Mutating a minibinder against 6-hydroxypseudooxynicotine dehydrogenase complex subunit beta

Target, 6-hydroxypseudooxynicotine dehydrogenase complex subunit beta from Actinomycetes: MGNDQHHSATTLRVNGKPHTLTVDHRRVLLDLLREDLGLTGAKKGCDHGQCGACTVLVDGRRVNSCLLFAVALDGCEVTTVEGLSGDGEEPHPLQRAFLERDAFQCGYCTPGQICSAVGVLAEAAAGHPSHVTAPGAPSGEPVPLDRDEIRERLSGNLCRCGAYPRIAEAVEDVIP

Starting binder: DDFEFYEKILRILFAQLSKQEGNYAIVERFFKKIKEIVEKYKDNDEAQKKLLSLIDFYLDEIKKLRQ

Backbone model:
């Protein structure tokens, strides 16, 4: 198996482990994770980037894995909800906070919400604004995550079970 | 077809850039890779040419956003 007009050899790290696969150019990251690697935490939702159930982290940035072709991620680091705790078997602080706050009901959106929340914390710490961030906020300084900031930043992750208030509480619990 | 699929994904990703400026580098890398893939099609028809022009337009727009 090698490169041809419709396939490429692609290497990416997933949850700290390198994988080299011959991949069809139209293979989205979500399908690679679920079907080729057996990592089923990220869920297939709308497949159009509107629900967020497929959210994972690429190089620490939250992305909709249903929108990214795996061949374009050669050399990238992918983290799914399964990899947030690393090898230590202890939950990531956000995973623990979600459990402690009961921040889910059916659990279908929960892996995407947790990955999105990890990305939101990193974005705010890096000073990246949202639509509700005050216009005069200092450039490059962390954005304080109040409830409005958390709600706005997570609005791309739909929760049909009505767990948003508890999701916001779980995120607040892990803010330093 | 493949070109319609690529075009749909490119438009969705570009529309999302304003929400997550930290993703410009990932999206630019993604668009460059899609350009490479589309360039390898042998037929070089009008749909291919239109898609390549769209990709180049988006890459120019991303460069402006990163400045």

All structures and outcomes here were predicted by a model, and none was measured experimentally.

1. Mutating Ile12 to Phe, Leu13 to Ile and Tyr41 to Thr was predicted to weaken binding. In the starting binder, both helix 1 residues had rested against target Leu67, with Leu13 also reaching Leu68, while loop residue Tyr41 met target His6. The candidate could not be placed reliably, so its contacts offered no explanation. The starting binder remained the running best.

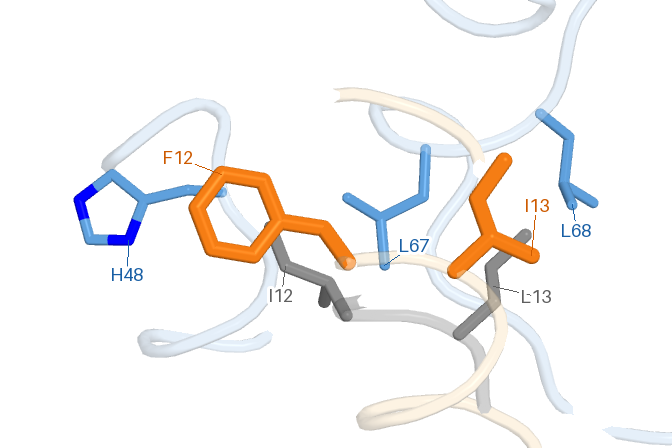
Ile12 to Phe and Leu13 to Ile, with old side chains gray, new ones orange, and target His48, Leu67 and Leu68 blue. Here and below, any dashes link polar atoms that lie close in one sampled model; the description keeps to bonds found in a majority of the models.

2. Ile12 to Lys and Leu13 to Met gave a predicted gain. Lys12 kept target Leu67 and added His48, while Met13 retained target Leu67 and Leu68. Longer, flexible side chains may have fitted this patch better, though neither mutation was tested alone. Elsewhere, binder Leu10 reached target Phe69, and Arg29 formed a salt bridge with target Asp59. This candidate became the running best.

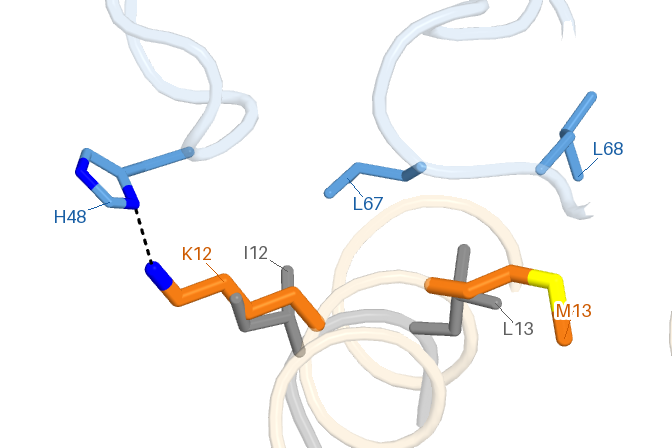
Ile12 to Lys and Leu13 to Met beside target His48, Leu67 and Leu68.

3. With Gln16 to Ile and Tyr41 to Arg, predicted binding was essentially unchanged. On helix 1, Ile16 kept target Leu67 and added Gly49, while Arg41 traded target His6 for Gln5. Binder Met13 lost target Leu68, so gains and losses may have cancelled. Neither mutation was kept.

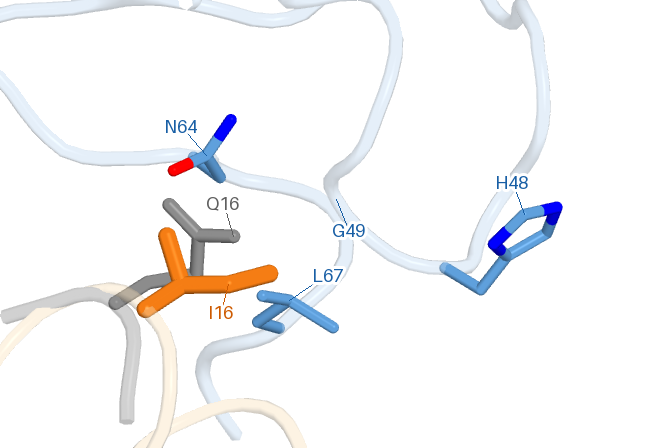
Gln16 to Ile with target His48, Gly49, Asn64 and Leu67.

4. Ile9 to Leu and Leu10 to Ile produced a large predicted loss. Both helix 1 residues had touched target Phe69, and Ile9 also met target Leu67. The candidate had no dependable binding orientation and was dropped. Because these mutations changed branching while preserving size and hydrophobicity, side-chain shape probably mattered at one or both positions.

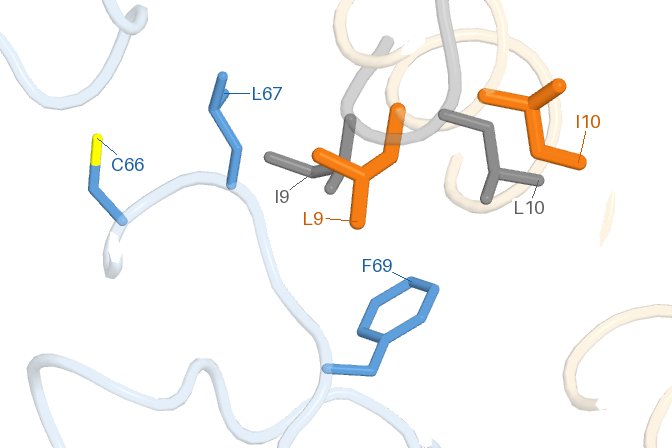
Ile9 to Leu and Leu10 to Ile near target Cys66, Leu67 and Phe69.

5. Arg29 to Asn, Lys33 to Asn and Ile37 to Leu, all on helix 2, were expected to reduce affinity sharply. Position 29 lost its salt bridge to target Asp59, and position 37 kept target Val71 but lost His25. Asn33 stayed against target Ala72 and added a hydrogen bond to its backbone, apparently too little compensation. The running best stood.

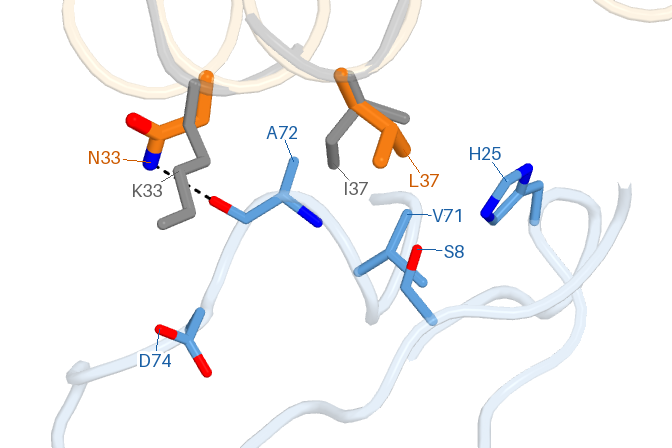
Lys33 to Asn and Ile37 to Leu with target His25, Val71 and Ala72.

6. After Glu21 to Pro, Gly22 to Leu and Phe30 to His, predicted affinity increased greatly. In the loop, Glu21 had only grazed target Pro129, and Pro21 made no lasting contact. Leu22 replaced glycine's backbone hydrogen bond to target Arg61 with packing against Arg61, Glu123 and His128. On helix 2, His30 kept target Leu68 and Leu73, added Phe69 and Ala72, and hydrogen-bonded to the Phe69 backbone, which a phenylalanine ring cannot do. Both the extra buried surface and this bond plausibly helped, but their shares could not be separated. All three mutations entered the running best.

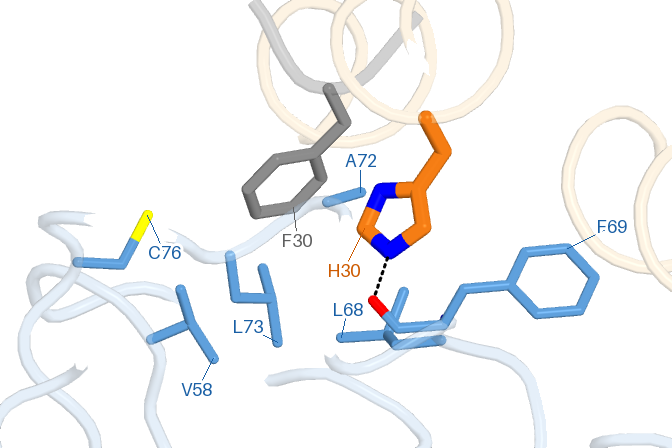
Phe30 to His among target Leu68, Phe69, Ala72 and Leu73.

7. Gln16 to His and Arg29 to Met left predicted binding about the same. Position 16 stayed against target Leu67 and moved its hydrogen bond from the backbone of target Gly49 to that of His48. Met29 kept target Cys76 but gave up arginine's bonds to the Ala72 and Asp74 backbones, suggesting these were dispensable or compensated. The candidate was not adopted.

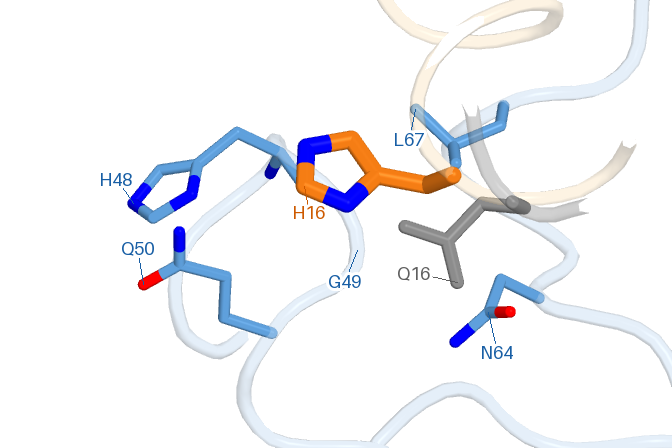
Gln16 to His beside target His48, Gly49 and Leu67.

8. Lys12 to Arg and Asn44 to Arg made no appreciable difference to predicted affinity. Arg12 touched target His48 and Leu67 as lysine had, consistent with either long, positively charged side chain serving there. Loop position 44 had no persistent target partner before or after. The running best was retained.

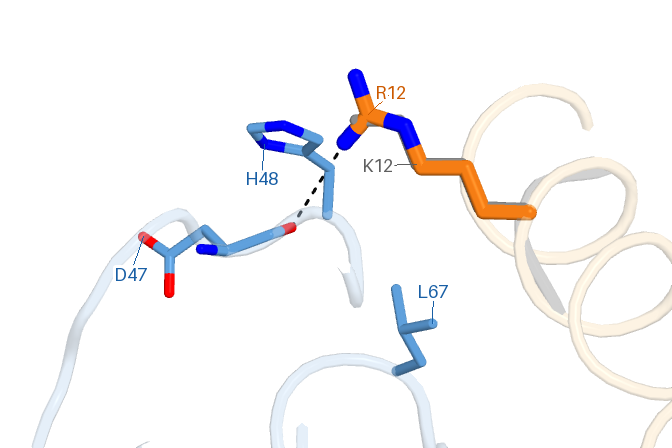
Lys12 to Arg with target Asp47, His48 and Leu67.

9. With Tyr6 to Asn and Ile9 to Val, predicted binding was reduced. Tyr6 on helix 1 had spanned target His25, Arg26 and Phe69, whereas Asn6 held none of them. Val9 kept target Phe69 but lost Leu67. The binder shifted, and its Gln16 and Asn23 lost hydrogen bonds to the target backbone. The smaller side chains probably underfilled the surface around target Phe69, and both were discarded.

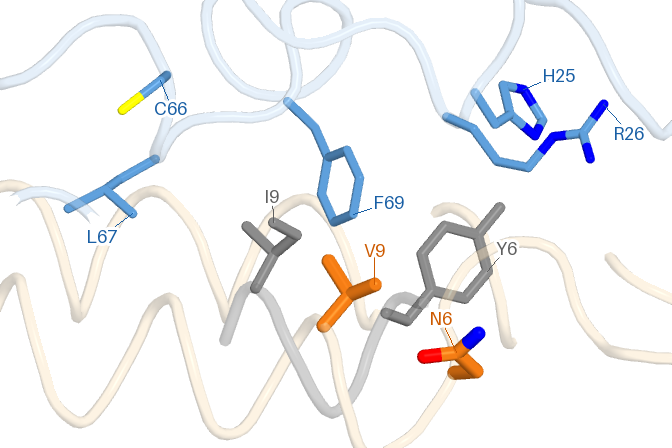
Tyr6 to Asn and Ile9 to Val near target His25, Arg26, Leu67 and Phe69.

10. Tyr6 to Phe, Asn23 to Tyr and Ile34 to Met were roughly neutral for predicted binding. Phe6 preserved tyrosine's contacts, suggesting that the ring mattered more than the hydroxyl. In the loop, Tyr23 retained a hydrogen bond to the backbone of target Arg62 and also leaned against that residue. Met34 on helix 2 met target Phe69 as isoleucine had. None was carried forward.

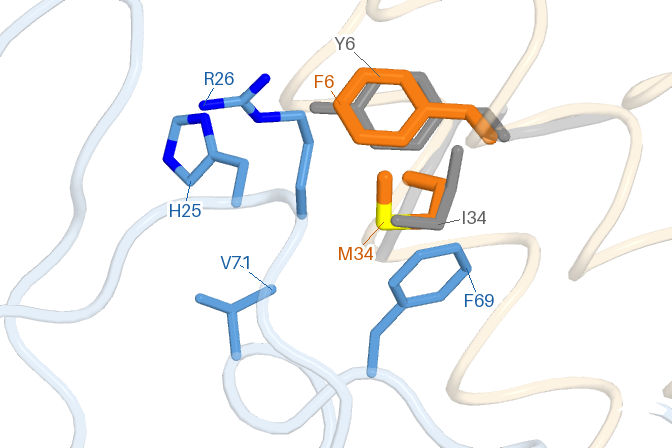
Tyr6 to Phe and Ile34 to Met with target His25, Arg26, Phe69 and Val71.

11. Ile9 to Leu, Gln16 to Asp and His30 to Arg were predicted to weaken binding severely. Ile9 had lain against target Leu67 and Phe69, while Gln16 and His30 had hydrogen-bonded to the target backbone. No trustworthy arrangement emerged, and the candidate was rejected. New charges beside a largely hydrophobic patch may have been costly, but Leu9, shared with candidate 4, was also suspect.

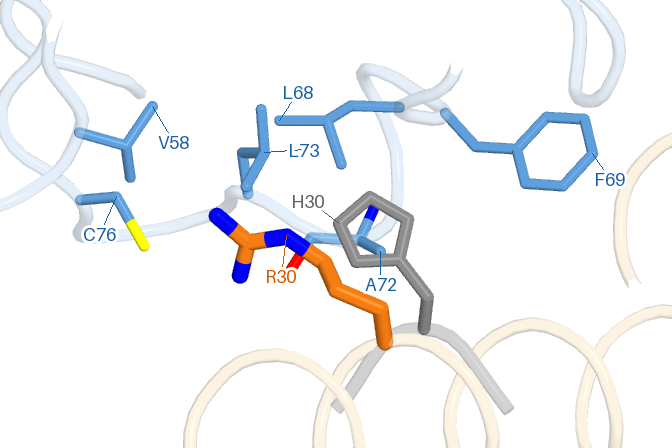
His30 to Arg, with the candidate overlaid on the earlier design's pose, near target Leu68, Phe69, Ala72 and Leu73.

12. For Tyr6 to Lys, His30 to Phe and Ile37 to Leu, the predicted loss was large. Tyr6 and His30 had both contacted target Phe69, and Ile37 had met target His25. The new placement was too uncertain to assign contacts. Removing the ring at position 6 and the side-chain hydrogen bond at position 30 could each have hurt, as could Leu37, also present in candidate 5. The running best stayed.

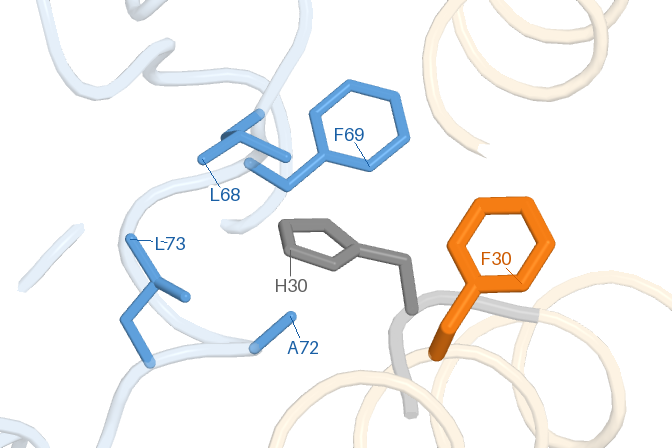
His30 to Phe beside target Leu68, Phe69, Ala72 and Leu73.

13. On mutating Lys33 to Ile, Ile34 to Ala and Tyr41 to Arg, predicted affinity decreased steeply. Ile33 kept target Ala72 but lost Val71, and the small Ala34 scarcely reached target Phe69. Arg41 only brushed target Gln5 and His6, without tyrosine's hydrogen bond to His6. Since Arg41 had been tolerated in candidate 3, thinner packing along helix 2 seemed the likelier cause. The mutations were set aside.

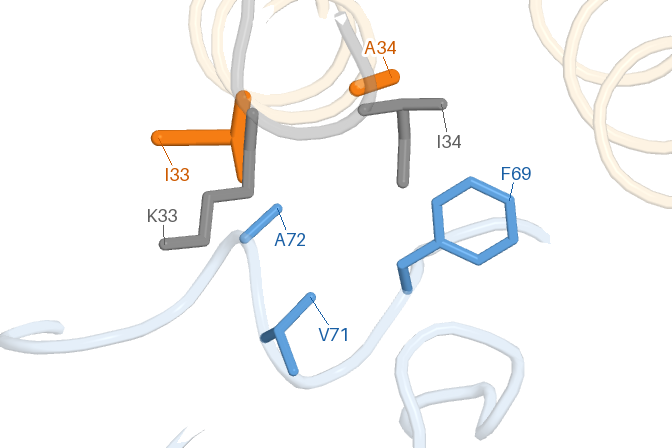
Lys33 to Ile and Ile34 to Ala with target Phe69, Val71 and Ala72.

14. Lys19 to Thr, Arg29 to Met and Lys33 to Leu were expected to reduce affinity greatly. At the end of helix 1, Thr19 lost lysine's salt bridge to target Glu152 and hydrogen bond to Ser155. Met29 lost arginine's bonds to the target backbone and made only faint contact, while Leu33 kept target Val71 and Ala72. Met29 had been tolerated in candidate 7, which pointed toward position 19, position 33 or the combination. The candidate was dropped.

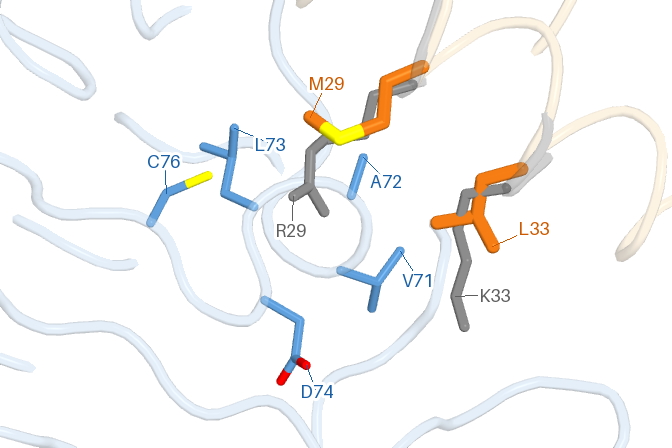
Arg29 to Met and Lys33 to Leu near target Val71, Ala72, Asp74 and Cys76.

15. With Leu10 to Lys and Lys19 to Arg, predicted binding was about unchanged. Position 10 let go of target Phe69, and position 19 exchanged target Glu152 and Ser155 for Gly49 and Gln50, hydrogen-bonding to the Gly49 backbone. The binder shifted, losing its Asp2 salt bridge to target Arg26 while its Lys8 reached target Arg26 and Phe69. The new contacts may have offset those lost. Neither mutation was kept.

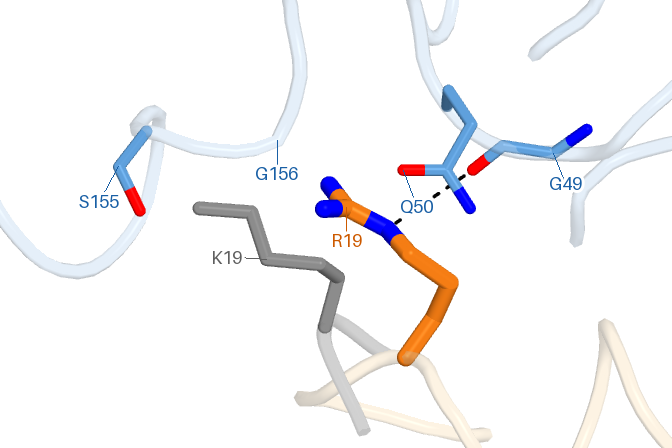
Lys19 to Arg, with the old binder overlaid on the new pose, near target Gly49, Gln50 and Ser155.

Candidate 6 was the best overall, with a confidently modelled interface and a large predicted gain over the start. It carried Ile12 to Lys, Leu13 to Met, Glu21 to Pro, Gly22 to Leu and Phe30 to His.

Final binder: DDFEFYEKILRKMFAQLSKQPLNYAIVERHFKKIKEIVEKYKDNDEAQKKLLSLIDFYLDEIKKLRQ

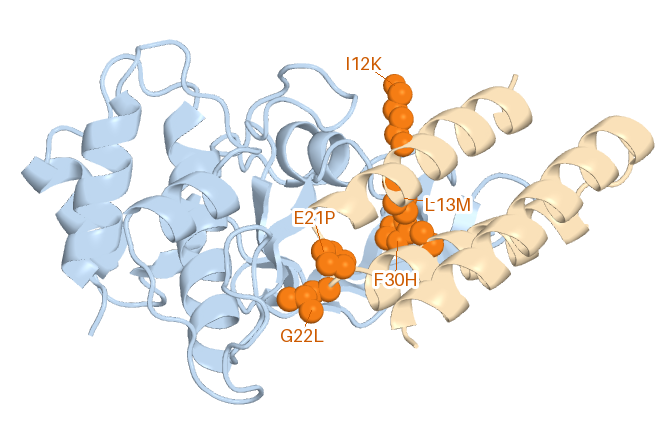
The final complex, with the target pale blue, the binder pale orange and the side chains that differ from the start as orange spheres.

The predictions favored covering target Leu67, Leu68 and Phe69 from two helices, although mutations always came in groups, so individual preferences were inferred. On binder helix 1, they favored an aromatic ring at position 6, Ile at 9, Lys or Arg at 12, Met at 13, an uncharged residue at 16 and a long, basic side chain at 19. In the loop, they favored Leu22, accompanied by Pro21, reaching target Arg61, Glu123 and His128. On helix 2, they favored His30 for packing combined with a hydrogen bond to the target backbone, along with Lys33, a sizeable hydrophobic residue at 34 and Ile37. The changes to avoid, each seen only in predicted losses, were removing the ring at 6, reshaping Ile9 or Ile37, placing Asp at 16 or Arg at 30, shortening residue 19 or 34, and replacing Lys33.